Mutations in a nanobody designed against a cupin domain-containing protein

Target, from a Pseudomonadota bacterium: MAICSGHTMEKQMFANKITIFCVAMSFAVTAHQTYSQAPVTMPEMMVYDLDAVEANERGGMVARTISAATIRVTHAEWAAGSRVPNHNHPDEHIIYVIEGRMRAFSGEQETVVEAGQFIVYPAYVPHRHEYLEDTVTIAVSGPGRTEGGPPPR

Starting nanobody: QVQLVESGGGLVQPGGSLRLSCAASGFTIRGYYMGWYRQAPGKQRELVARFGIANRKDYADSVKGRFTISGDNAKNTVYLQMNSLKPEDTAVYYCNAIKRRTLLGGDRPTYWGQGTQVTVSS

The two are predicted to dock like this:
């Protein structure tokens, strides 16, 4: 709800910061409230069960993704010997290894991520993976692509 | 109430085929590694076929090329297609479910069906 009432007439006042008096609170105004990018309706807390999420399956991988408004979480299983080719993406990406071993490469850097460890790929940094044994991961990323996809079930 | 119910067993001649079904209730098979085991009289229960990590299908050497495991998530059912049956395939066949790993060190429930008899005899 707007905090300033109908005075705002109108836009013509932007010409200067004179619009003012409202100013006391106004950053509010336009400022538009702030708050945020919240949708028209109030968002609700959601509980997701991975067993209800459809899997994306490709040779050597089974992945299930929950997409929240600004964060995606993917649980994935990787057969030993699977590889993810060199790539990058616009969002920072964190991977936690639940079980198994993942060899990670980024530029000239190479390391093995063991069960119980996290690796972080900054936005746009090229990387690739080899799975040294059967491996299970959880990955968390920001909104790298279009948001607004349907929520997971 | 978790339940696995096998069906499709029976008497068949050598060289014949059978298709076993395992209908699951009380949980969604998508979240589990489903599989088939068998036990012949006087022998230990042995793996026949199962889904593992990344849905890789694993088969006992004695059934490779003759048996195929498959699943239908919409029907919450897993199948075992058994072709070219031999007398040594005679056993009680059991459906099995093992929870997929979702946490380090967490519990992984395992469920068994009651079994269905397959008899291959001339």

The site is largely β-strand, with acidic target residues (Asp51, Glu57, Glu77, Glu99, Asp134) alongside Arg64 and nonpolar Val62, Ile98 and Val136. All three binder CDRs reach it. Numbering is sequential along each chain, and mutations always refer to the binder. Every structure and binding effect described here is computed, not measured. Each variant is made from, and compared with, the best design so far, called the incumbent.

Variant 1. R30K replaces a CDR1 arginine that hydrogen-bonds to the backbone of target Asp51 and Ala52. N55G removes a CDR2 side chain that hydrogen-bonds to target Glu57 and rests against Val62. Adding both should make binding weaker. No reliable pose emerges, so neither mutation can be singled out, and both are dropped.

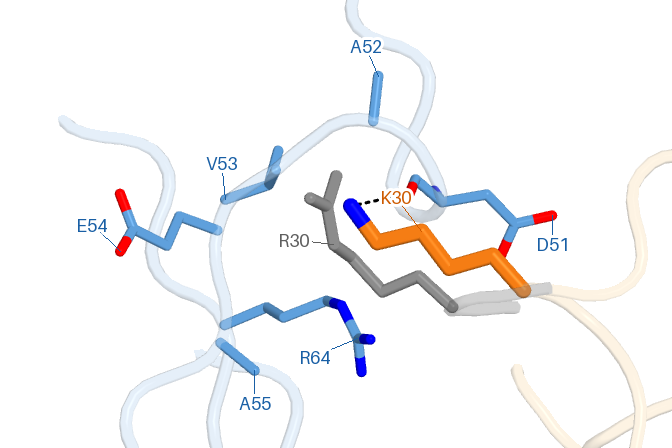
R30K near target Asp51, Ala52 and Arg64, with the old side chain gray, the new one orange and target residues blue. Here and below, any dashes link polar atoms that lie close in one sampled model; the discussion ignores those that don't recur across predictions.

Variant 2. R30I changes the same arginine, while R101N replaces a CDR3 residue salt-bridged to target Glu99 and touching Val136. Engagement with the target likely remains steady, and the incumbent stays. Binder Ile30 lies against target Asp51, while Asn101 hydrogen-bonds to Glu99 and preserves a backbone bond to His75. Neither arginine appears essential.

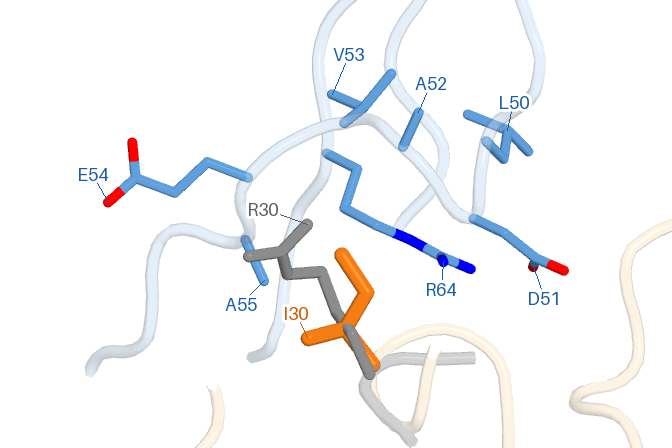
R30I near target Asp51, Ala52 and Arg64.

Variant 3. N55G again removes the side chain meeting target Glu57 and Val62, now with L104F at the CDR3 contact with target Ile98. Predicted engagement wanes sharply, and the pair is discarded. The pose is again uncertain. The shared N55G falls under suspicion, although it is never tested alone.

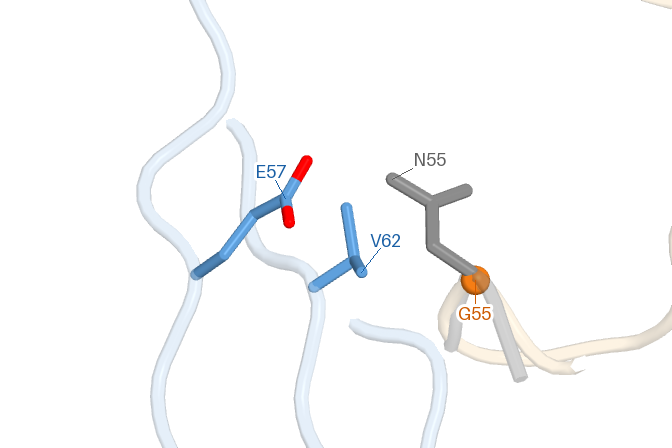
N55G with target Glu57 and Val62.

Variant 4. G31N and T102W enlarge residues that only graze the target, the first at Asp51 and the second at Leu50, His75 and Ile98. Carrying both, the binder is predicted to bind better and becomes the incumbent. Its Asn31 hydrogen-bonds to target Arg64 and the Asp51 backbone. Its Trp102 lies against target Leu50, Arg64 and His75 and hydrogen-bonds to Asp51. Together they probably fill underused space while satisfying polar groups.

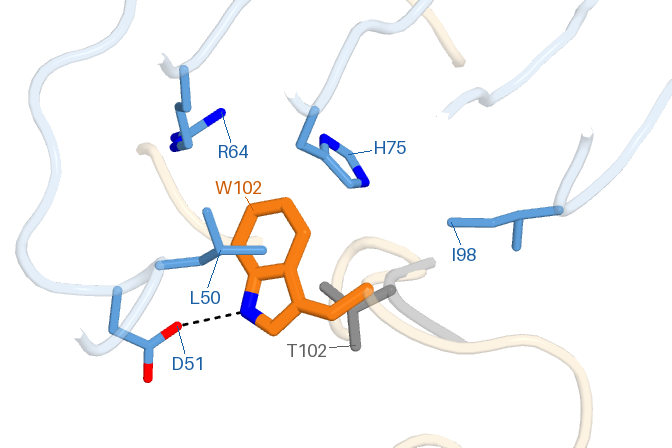
T102W among target Leu50, Asp51, Arg64, His75 and Ile98.

Variant 5. R30M replaces an arginine now bonded to target Asp51, Val53 and Arg64. A54I enlarges a CDR2 alanine nestled against target Glu77, Trp78 and Ala79. Adding them should make binding much weaker, so neither is kept. The pose shifts, binder Met30 finds no stable partner, and Asn31 loses its hydrogen bonds. Binder Ile54 reaches target Val62, and its bulk may contribute to the displacement.

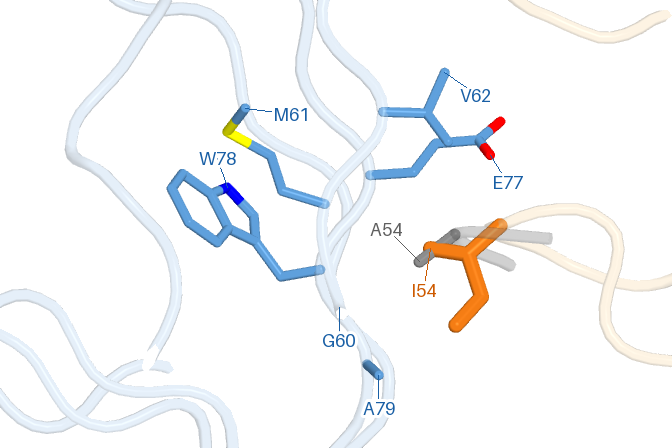
A54I beside target Val62, Glu77, Trp78 and Ala79.

Variant 6. R30S shortens that arginine, whose charge sits near target Arg64. R101P replaces the arginine contacting target His75, Ile98 and Glu99. Engagement likely intensifies, making this variant the incumbent. Binder Ser30 and Pro101 retain the backbone bonds to target Arg64 and His75, respectively, and binder Arg108 takes over the Glu99 salt bridge. Reduced charge repulsion and a stiffer CDR3 could both contribute.

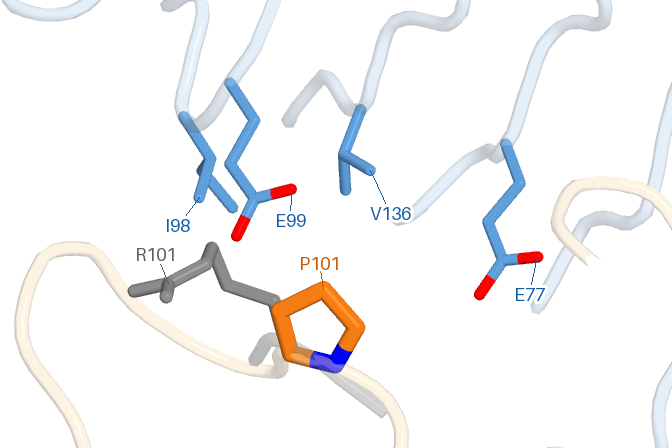
R101P near target Glu77, Ile98, Glu99 and Val136.

Variant 7. A54T alters the alanine touching target Gly60, Met61 and Glu77 through Ala79, and L104F alters the leucine on target Ile98. Predicted engagement persists essentially unchanged, and the incumbent stands. Binder Phe104 spreads onto target Tyr96, Ala115 and Gly116, while Thr54 loses Met61 and Asn55 loses Val62. Gains and losses may cancel.

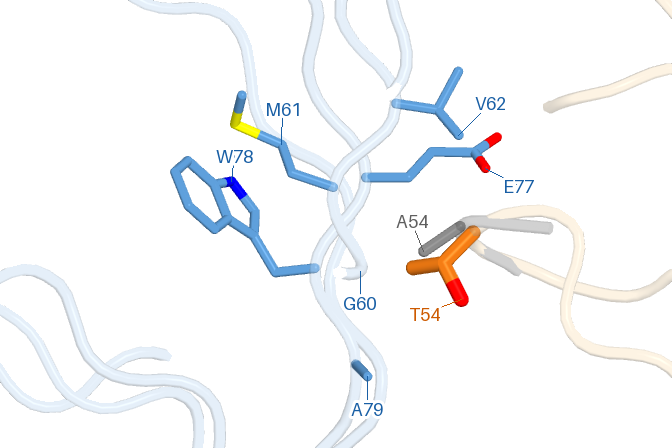
A54T beside target Gly60, Met61, Glu77, Trp78 and Ala79.

Variant 8. T28K changes a CDR1 residue with no lasting target contact, and I53T changes a CDR2 residue against target Glu77, Asp134 and Thr135. Carrying both, the binder is expected to bind better, and it replaces the incumbent. Its Lys28 merely brushes target Asp51 and Ala52, while Thr53 keeps only Asp134. The contacts do not explain the gain, though added positive charge and polarity may suit these acidic surroundings.

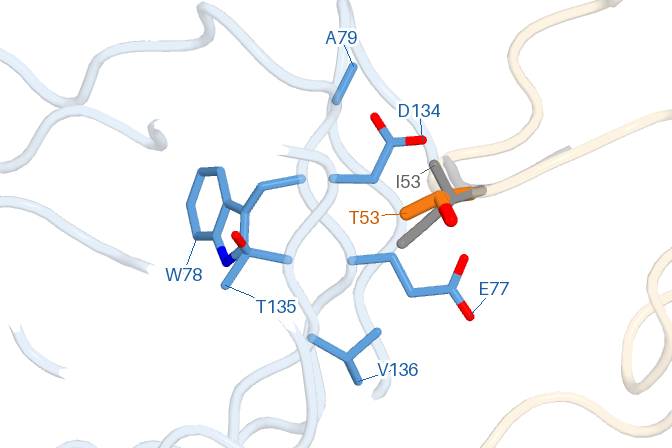
I53T near target Glu77, Asp134 and Thr135.

Variant 9. Y33F removes the hydroxyl from a CDR1 tyrosine hydrogen-bonded to target Glu77, and A54I enlarges the alanine beside that glutamate. Adding them should make binding weaker, and both are set aside. Binder Phe33 hardly reaches target Glu77, and with Ile54 present, neighboring Asn55 loses its packing against target Glu57 and Val62. The missing hydrogen bond, crowding, or both may be responsible.

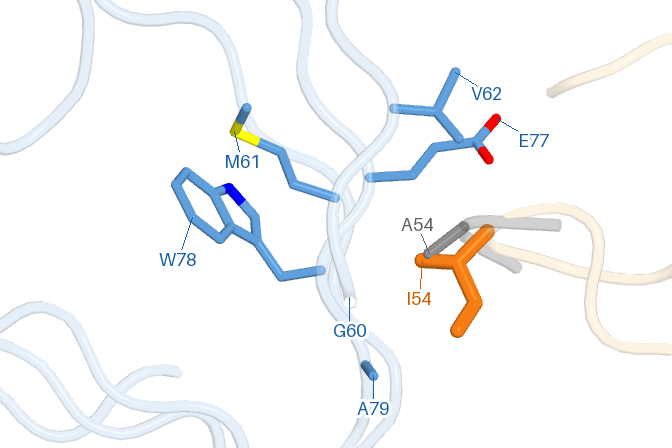
A54I beside target Gly60, Glu77, Trp78 and Ala79.

Variant 10. N55K replaces the asparagine on target Glu57 and Val62, and R56T removes the salt bridge to target Asp134. Engagement likely fades, leaving the incumbent in place. Binder Lys55 pairs with target Glu57 but leaves Val62, and Thr56 only skims Ala79. The new salt bridge apparently cannot repay these losses.

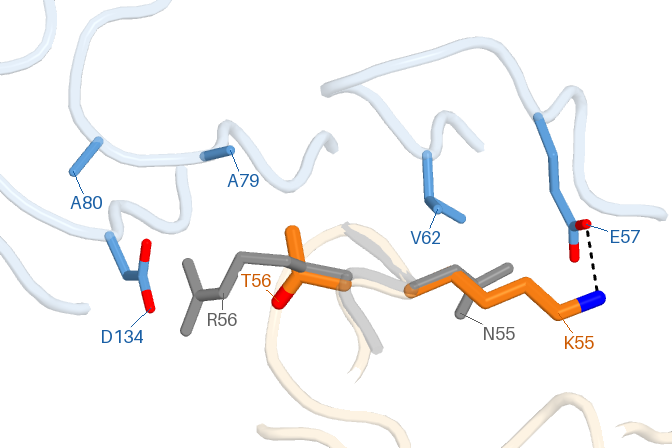
N55K and R56T near target Glu57, Val62, Ala79 and Asp134.

Variant 11. A54K and L104K put lysines in place of the alanine on target Met61 and Glu77 through Ala79, and the leucine on target Tyr96 and Ile98. Predicted engagement wanes steeply, and neither is retained. Binder Lys54 loses target Trp78 and Ala79, and Lys104 loses Tyr96. Neither forms a salt bridge, so partly burying their charges is probably costly.

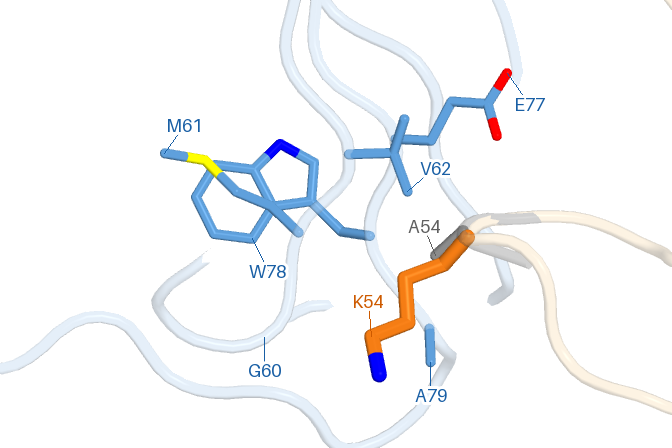
A54K beside target Gly60, Met61, Val62 and Glu77.

Variant 12. A54G strips that alanine's methyl group, and L103F enlarges a CDR3 residue just brushing target Ile98. Carrying both, the binder is predicted to bind like the incumbent, which remains. Its Gly54 keeps only the backbone bond to target Glu77, but Thr53 gains Glu77 and Trp78, and Phe103 reaches Ile138. These additions may offset the lost packing.

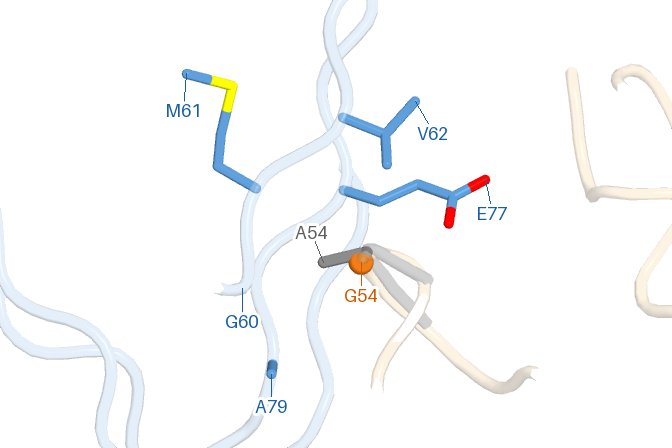
A54G near target Met61, Glu77 and Ala79, with the old binder laid onto the new pose.

Variant 13. L104I reshapes the side chain on target Tyr96 and Ile98, and R108P replaces the arginine paired with target Glu99. Adding them should make binding far weaker, so they are dropped. Binder Ile104 holds only target Ile98, and Pro108 makes no persistent contact. Losing the salt bridge plausibly matters, and proline may also distort CDR3.

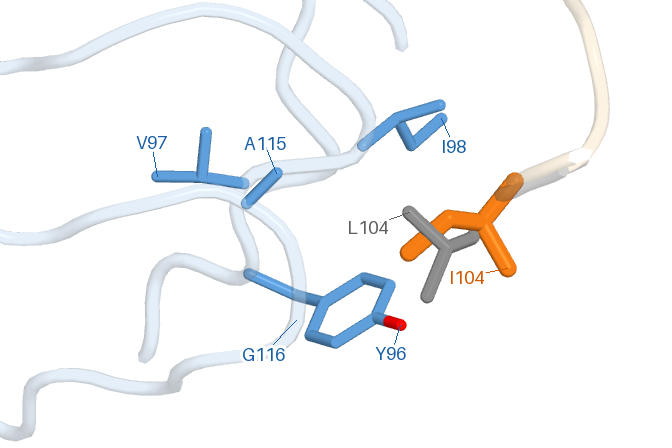
L104I near target Tyr96 and Ile98.

Variant 14. S30T modifies the residue whose backbone bonds to target Arg64, and T53N the one against target Asp134. Engagement likely holds steady, and the incumbent is retained. Both contacts survive, and binder Asn53 adds hydrogen bonds to the backbone of target Ala79 and Thr135. These may only compensate for bonds to displaced water.

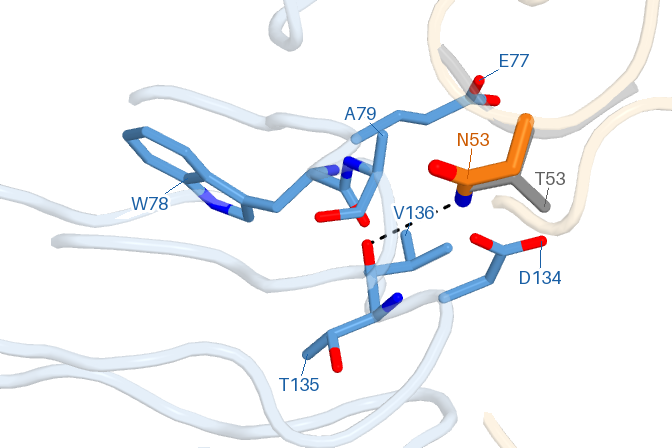
T53N near target Ala79, Asp134 and Thr135.

Variant 15. G52K adds a long side chain to a CDR2 glycine that grazes target Glu77, while R108P again removes the Glu99 salt bridge. Predicted engagement wanes severely, and the pair is rejected. Without a dependable pose the cause is unclear, although R108P also accompanied the previous large decline.

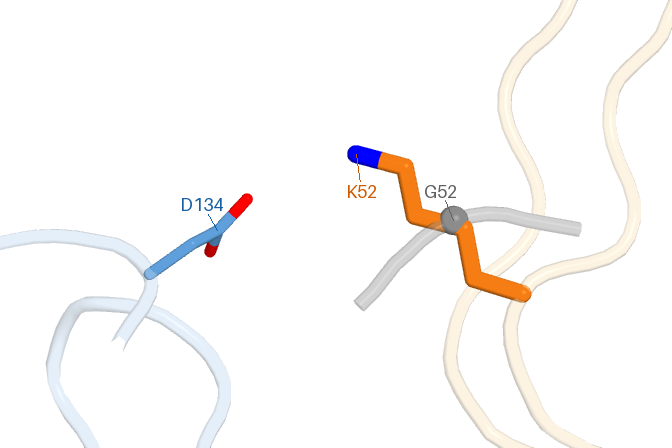
G52K near target Asp134, with the variant laid onto the earlier design's pose.

The best design overall is variant 8, carrying T28K, R30S, G31N, I53T, R101P and T102W. It is predicted to bind far better than the start, with a confidently modelled interface.

Final nanobody: QVQLVESGGGLVQPGGSLRLSCAASGFKISNYYMGWYRQAPGKQRELVARFGTANRKDYADSVKGRFTISGDNAKNTVYLQMNSLKPEDTAVYYCNAIKRPWLLGGDRPTYWGQGTQVTVSS

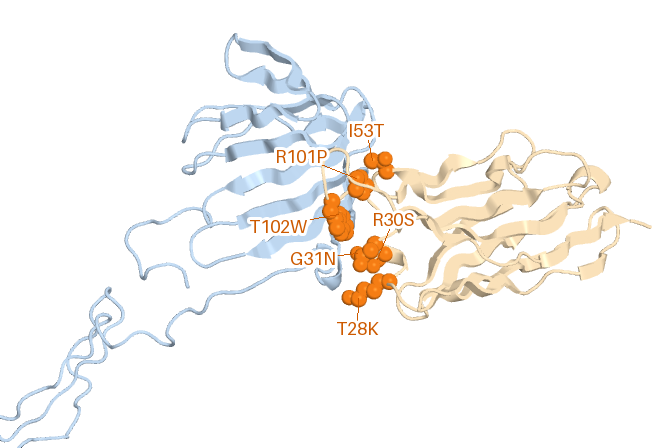
The final complex, with the target pale blue, the binder pale orange and side chains that differ from the start as orange spheres.

All mutations were paired, so individual preferences are inferred. The predictions favor binder Asn31 and Trp102 around target Asp51 and Arg64, a small polar residue at 30, and Pro101 against His75 and Glu99. Target Glu77 is served by binder Tyr33, Arg100 and the backbone of a small residue at 54. Binder position 53 suits threonine or asparagine, Asn55 spans target Glu57 and Val62, and leucine or phenylalanine at 104 covers Tyr96 and Ile98. Positive charge is favored where it has an acidic partner: binder Arg56, Lys99 and Arg108 meet target Asp134, Asp51 and Glu99, respectively. The predictions argue against isoleucine at 54, lysine at 52, 54 or 104, glycine at 55 and proline at 108.